The starting design is a nanobody aimed at the bacterial UPF0235 protein Bind_3579. All structures and binding effects described here are predicted by computation, and none has been measured.

Target sequence: MLIDQAMADVEIAIRVTPKASANRIVVETAPDGSERLRIYVTTVPENGKANRDVLRLLAKHLDIPPSSLEIIRGSTGRDKIVRFSRD

Starting nanobody, numbered sequentially rather than by an antibody scheme: EVKLVESGGGLVQPGGSLRLSCAASGSISKFLLTGWYRQTPGKQRDLVADIPKYGGSRYGDSVKGRFTISRDNTKNTVYLQMNSLKPEDTAVYYCYGFRPRSGDYWGQGTQVTVSS

The predicted pose of the binder on its target:
Amino acid sequence: MLIDQAMADVEIAIRVTPKASANRIVVETAPDGSERLRIYVTTVPENGKANRDVLRLLAKHLDIPPSSLEIIRGSTGRDKIVRFSRD
Amino acid sequence: EVKLVESGGGLVQPGGSLRLSCAASGSISKFLLTGWYRQTPGKQRDLVADIPKYGGSRYGDSVKGRFTISRDNTKNTVYLQMNSLKPEDTAVYYCYGFRPRSGDYWGQGTQVTVSS
Repeated sequence: MLIDQAMADVEIAIRVTPKASANRIVVETAPDGSERLRIYVTTVPENGKANRDVLRLLAKHLDIPPSSLEIIRGSTGRDKIVRFSRD
Repeated sequence: EVKLVESGGGLVQPGGSLRLSCAASGSISKFLLTGWYRQTPGKQRDLVADIPKYGGSRYGDSVKGRFTISRDNTKNTVYLQMNSLKPEDTAVYYCYGFRPRSGDYWGQGTQVTVSS
């Protein structure tokens, strides 16, 4: 779908802390009224396992299937961009 | 049933400013993406600006640096601050929202006219 026809996929910014004591999500508000998600996972940061758990937690937070989410930037870093695919 | 209602349009001289508001009848926190589009007669709706619930805003090239989008979750409202207005900004401005399970929502539009 072309951007000039509207309805592009949604990109979500998150910050991840692996090897946390518990899985959880913390929401912070930015000055422009958008929010920042901090996602904590107990999983160690190796072989994409933490990324899979992050997407499952995020999908539950958003009440959507995990398969609709994909990390498109920052796969090896703490600051990640996740794309929500519309169909 | 969620509705989006725009306000703040009108007639303004070149170089002037307007602030558009889009009030959601339900909670704006359920919208993953909100934004503004504009349309002139005979043309497709063009993205003016959008702001995801989580992350940074985007702007169309012709408005970058002049327009600012923001959202106020406590007032369930999305704002578009339009500065340094030009005649080519004349259009109907539509509020837009997206919810993952429900799809797209559009307001009915508000006219902005920039003319001497």

CDR2 lies along the target's strands. Its Y54 packs against target I12, E35 and L37 and hydrogen bonds to H61, while its backbone pairs with target A13 and E35. In CDR1, L32 and L33 rest on target V10. In CDR3, F98 and P100 cover target F84, R101 forms a salt bridge with target D63, and Y96 and D104 engage target R86. The framework touches the target's N-terminal segment and its D32 and G33.

## Mutant 1: L33I+Y54F

L33I+Y54F has lower predicted affinity than the starting design. In CDR1, I33 rests on target V10 as leucine did. In CDR2, F54 retains the ring packing and backbone pairing, but has no hydroxyl to bond with target H61. That missing bond is the likeliest cost, though the mutations are not tested separately.

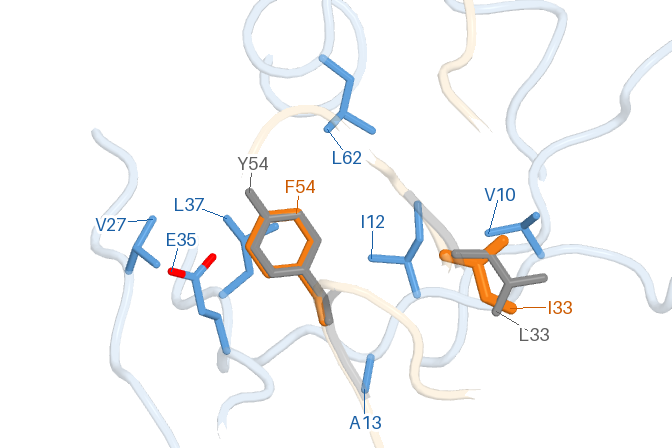
Y54F and L33I near target V10, I12, E35 and L37, with old side chains in gray, new ones in orange and target residues in blue. These views use one predicted model apiece and draw its polar contacts as dashes; the text goes by what most predictions agree on, which may be fewer bonds.

## Mutant 2: G55L+F98P

With G55L+F98P, predicted affinity is far lower than at the start. L55 keeps glycine's backbone bond to target S34 but loses the pairing with E35. F98 lay across target V10, F84 and R86, whereas proline only grazes R86. The bonds from binder Y54 to target H61 and binder Y96 to target R86 also disappear. Small gains by binder R99 and R101 apparently cannot offset disruption in both loops.

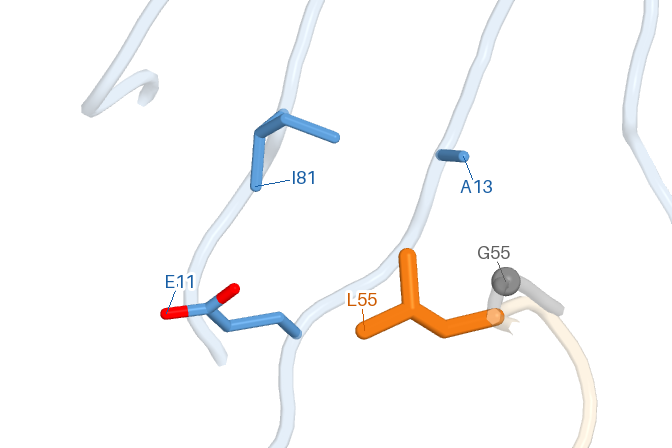
G55L beside target E11, A13 and I81.

## Mutant 3: Y54L+R101L

Y54L+R101L also gives much lower predicted affinity than the starting design. No reliable binding arrangement emerges, so the new contacts are unknown. Leucine lacks the ring and hydroxyl that Y54 uses around target I12, L37 and H61, and at position 101 it cannot form arginine's salt bridge with target D63. Either loss could contribute.

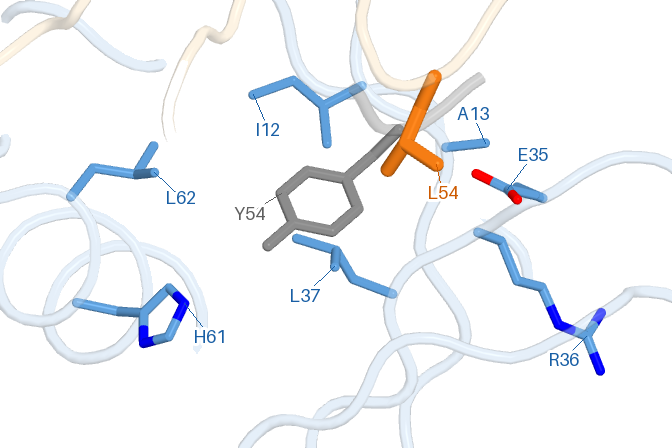
Y54L among target I12, E35, L37 and H61.

## Mutant 4: Y54L+G55E

Predicted affinity is far lower for Y54L+G55E than for the starting design, and the nanobody's placement is uncertain. Both mutations fall where CDR2 pairs with the target backbone. Besides removing the tyrosine, they put an acid near target E11 and E35, where it may be repelled.

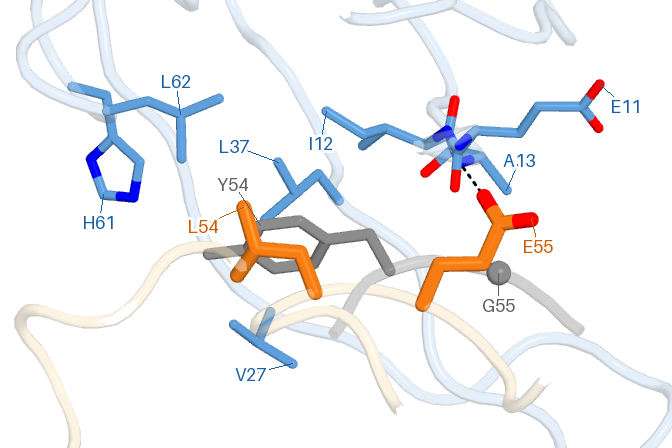
Y54L and G55E near target E11, I12, L37 and H61.

## Mutant 5: Y54A+Y96W

Y54A+Y96W leaves predicted affinity far below that of the start, again without a trustworthy pose. Alanine is presumably too small to fill Y54's place against target I12 and L37. In CDR3, tryptophan adds bulk and lacks the hydroxyl with which Y96 can bond to target R86.

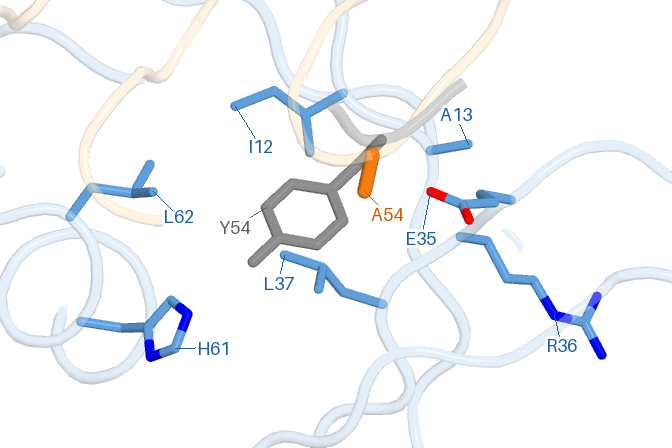
Y54A with target I12, E35, L37 and H61.

## Mutant 6: P52I+G55F

Against the starting design, P52I+G55F has much lower predicted affinity, and the complex cannot be modelled with confidence. P52 only brushes target E11 and S34, so its contacts explain little. Proline may instead hold CDR2 in shape for backbone pairing, but its role cannot be separated here from the replacement of G55.

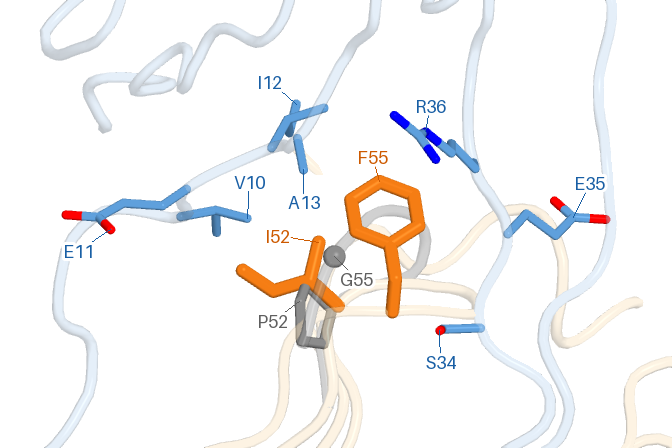
G55F and P52I, laid onto the earlier design's pose, near target E11, A13, S34 and E35.

## Mutant 7: Y54R+Y96K

For Y54R+Y96K, predicted affinity is far lower than at the start, with no dependable pose. Arginine brings a charge to the partly hydrophobic site by target I12 and L37. Lysine replaces a hydrogen-bond partner of target R86 with a like charge. Both seem poor chemical matches.

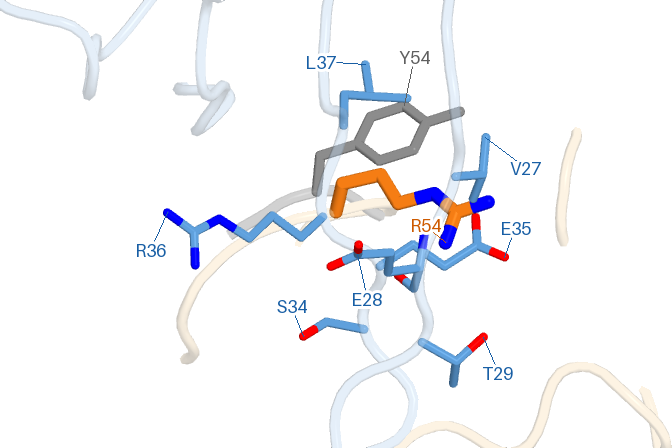
Y54R, laid onto the earlier design's pose, near target E35, R36 and L37.

## Mutant 8: K30D+G55R

K30D+G55R has higher predicted affinity than the starting design. CDR1 position 30 makes no lasting target contact before or after. R55 gives up glycine's backbone bonds to target S34 and E35, but lies across target E11, A13 and I81 and forms a salt bridge with E11. Binder Y54 also gains packing against target L62. Covering this strand surface plausibly outweighs the nearby positive charge of target R73, although an indirect effect of D30 remains possible. Both mutations are carried forward in the best design so far.

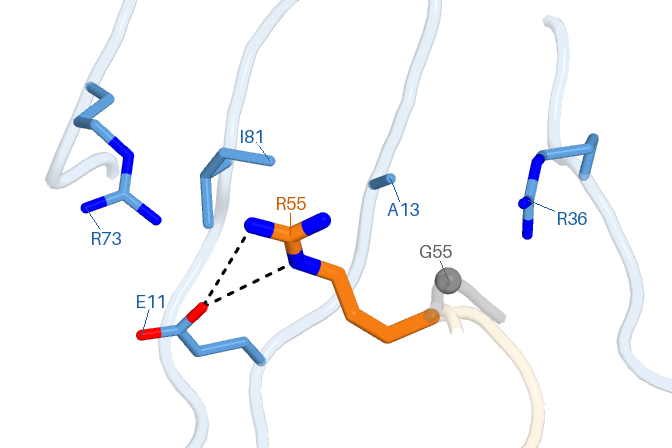
G55R with target E11, A13, R73 and I81.

## Mutant 9: Y54N+S57Y

Y54N+S57Y has far lower predicted affinity than mutant 8, and its binding position is unresolved. Asparagine can hydrogen bond, but is probably too short and polar to replace tyrosine against target I12, L37 and L62. S57, also in CDR2, only skims target D32, and the effect of a ring there is unknown.

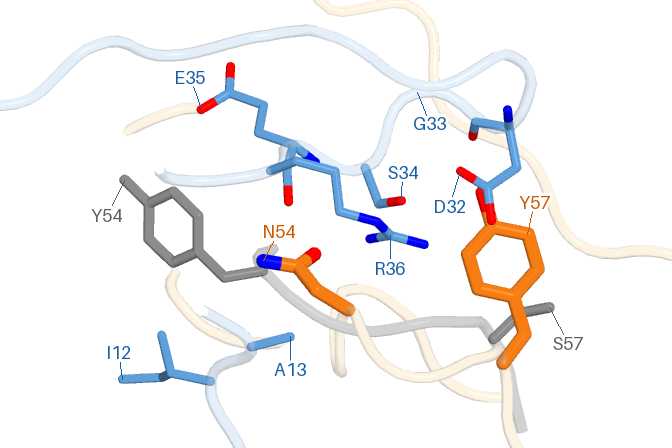
Y54N and S57Y, laid onto the earlier design's pose, near target I12, A13, D32 and E35.

## Mutant 10: Y54R+P100D

With Y54R+P100D, predicted affinity is much lower than for the best design so far, and no convincing pose is found. Y54 packed against target I12, L37 and L62, and P100 against target I64 and F84. Placing charges on these hydrophobic surfaces would be expected to cost hydration with little packing in return.

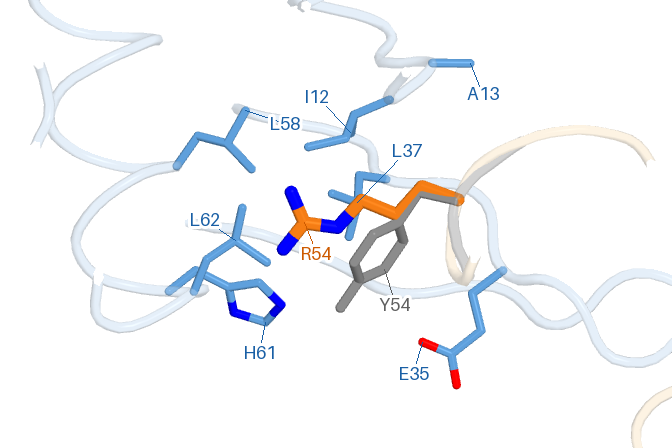
Y54R, laid onto the earlier design's pose, near target I12, L37, H61 and L62.

## Mutant 11: F98M+D104T

F98M+D104T leaves predicted affinity about the same as in mutant 8, which remains the best design so far. Methionine still covers target V10 and F84, though not R86. T104 exchanges the salt bridge to target R86 for packing on M7. Binder Y96 and W106 also gain contact with target M7, and the backbone of binder P100 bonds to target R86. These CDR3 gains and losses seem to balance.

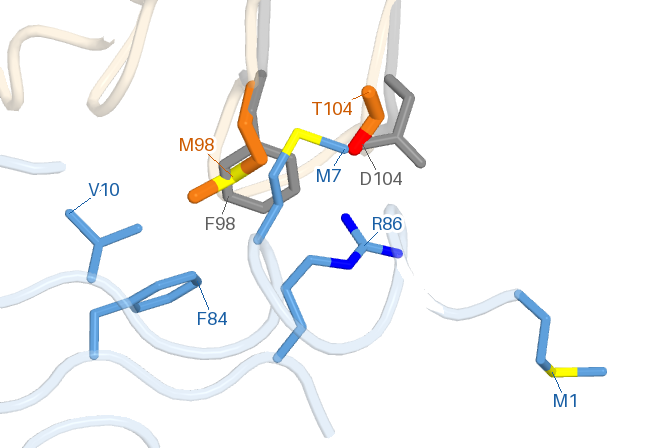
F98M and D104T with target M7, V10, F84 and R86.

## Mutant 12: I51Q+F98R

Predicted affinity is lower with I51Q+F98R than in mutant 8. In CDR2, glutamine loses isoleucine's packing on target D32 and S34. R98 still touches target F84 and bonds to the backbone of A8, but leaves V10 and R86. The nanobody shifts, separating its Y54 from target H61 and L62 and breaking its K53 backbone pairing with target E35. The hydrophobic side chains may have helped keep it seated.

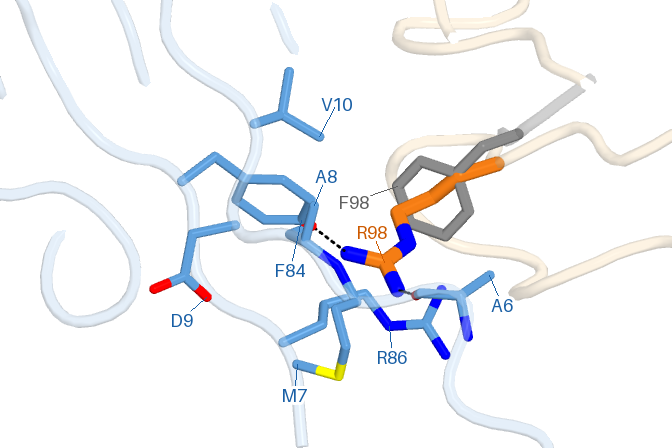
F98R near target A8, V10, F84 and R86.

## Mutant 13: R55F+G56Y

R55F+G56Y gives higher predicted affinity than mutant 8. F55 covers target E11, A13 and I81 as arginine did, shedding both the salt bridge to E11 and the like-charge approach to target R73. Y56 packs against target R36, whereas glycine only grazed target D32. Elsewhere, binder L32 leaves target F84 and binder R101 loses its bond to the backbone of target D63.

The rings probably provide broader packing, though their separate shares are unknown. F55 was also present in mutant 6, which points toward P52I or the different background as the trouble there. Both mutations are kept, making this the best design so far.

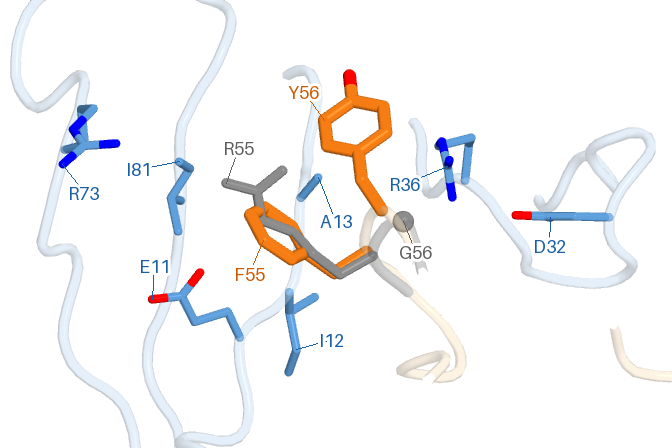
R55F and G56Y with target E11, A13, R36, R73 and I81.

## Mutant 14: L32Q+F55I

L32Q+F55I has far lower predicted affinity than mutant 13, and cannot be placed reliably on the target. Glutamine makes CDR1's contact with target V10 polar. Isoleucine branches close to the backbone and may be unable to lie across target E11, A13 and I81 as the flat ring does.

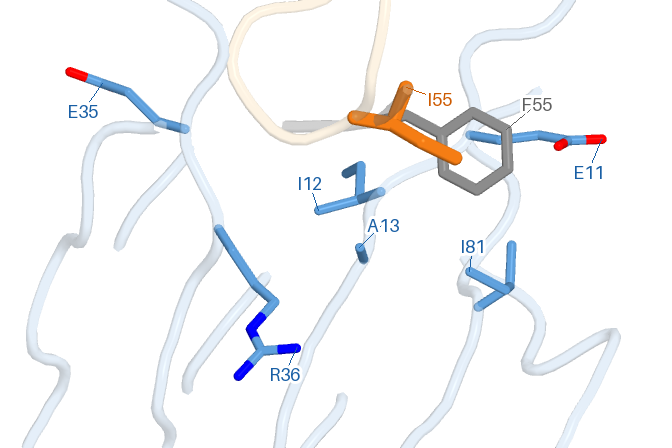
F55I near target E11, A13 and I81.

## Mutant 15: F55V+Y96W

For F55V+Y96W, predicted affinity is much lower than for the best design so far. Valine touches target E11 and A13 but falls short of I81. W96 loses tyrosine's packing on target M7 and bond to R86, and merely brushes A6. Binder Y56 and S70 also leave target R36 and D32, respectively. A new salt bridge from binder K53 to target E35 appears insufficient to compensate.

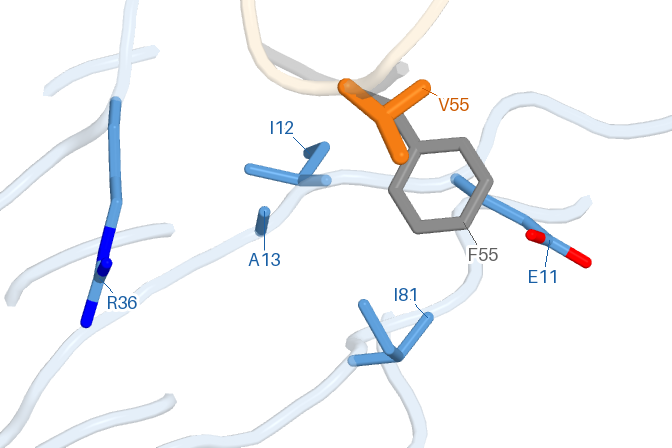
F55V with target E11, A13 and I81.

## Mutant 16: K53I+R58N

With K53I+R58N, predicted affinity is essentially unchanged from mutant 13, so neither mutation is kept. I53 preserves the backbone pairing with target E35 and adds packing there, suggesting that this CDR2 position works mainly through its backbone. N58 loses arginine's bond to the backbone of target D9, and binder Y56 leaves target R36. New binder contacts with target I3, E35 and F84 may offset these losses.

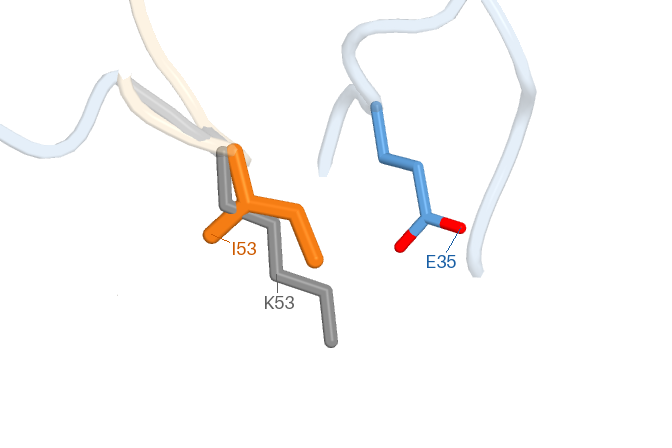
K53I beside target E35.

## Mutant 17: Y56E+P100L

Y56E+P100L has lower predicted affinity than mutant 13. Despite its opposite charge, E56 hardly contacts target R36, on which tyrosine packed. L100 retains proline's contacts with target I64 and F84 and adds L62, but binder Y54 loses its bond to target H61. The lost ring packing and hydrogen bond probably outweigh the added contact.

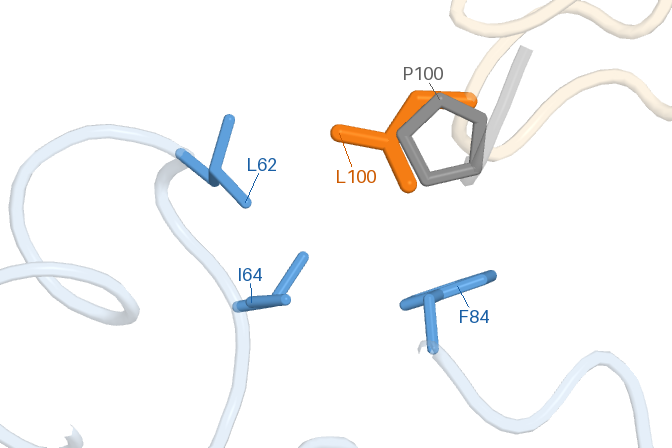
P100L with target L62, I64 and F84.

## What the predictions favor

The best design overall is mutant 13, which carries K30D+G55F+G56Y relative to the start. Its predicted affinity is far higher than the starting design's, and its interface is modelled with confidence.

Final sequence: EVKLVESGGGLVQPGGSLRLSCAASGSISDFLLTGWYRQTPGKQRDLVADIPKYFYSRYGDSVKGRFTISRDNTKNTVYLQMNSLKPEDTAVYYCYGFRPRSGDYWGQGTQVTVSS

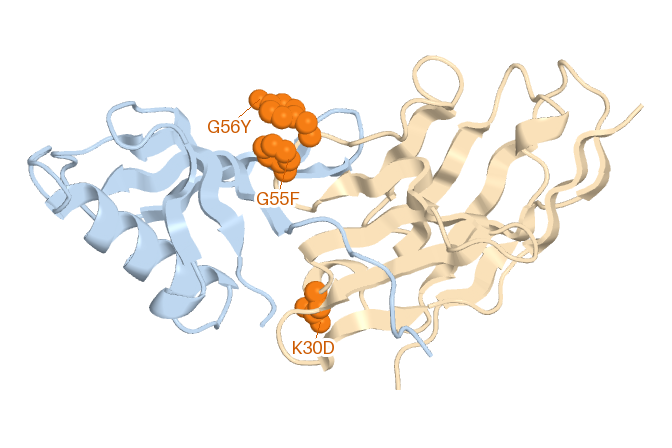
The whole final complex, with the target in pale blue, the binder in pale orange and side chains that differ from the start as orange spheres.

The predictions favor an aromatic CDR2 whose backbone pairs with the target's strands. Binder position 54 appears to need tyrosine, which packs on target I12, L37 and L62 and bonds to H61. Every mutant replacing it has lower predicted affinity, although each carries another mutation too. Position 55 suits a side chain that spans target E11, A13 and I81, such as phenylalanine or arginine, and position 56 suits a ring against target R36.

Around this core, the predictions favor hydrophobic residues at binder positions 32, 33, 98 and 100 to cover target V10, I64 and F84, with tyrosine at 96 for target R86. There seems to be room for methionine at 98 and for variation at 53, 58 and 104. Judging from paired mutations, the changes to avoid are small or charged residues at 54, valine or isoleucine at 55, tryptophan at 96, charges at 98 or 100, and loss of proline at 52 or 98's hydrophobic bulk.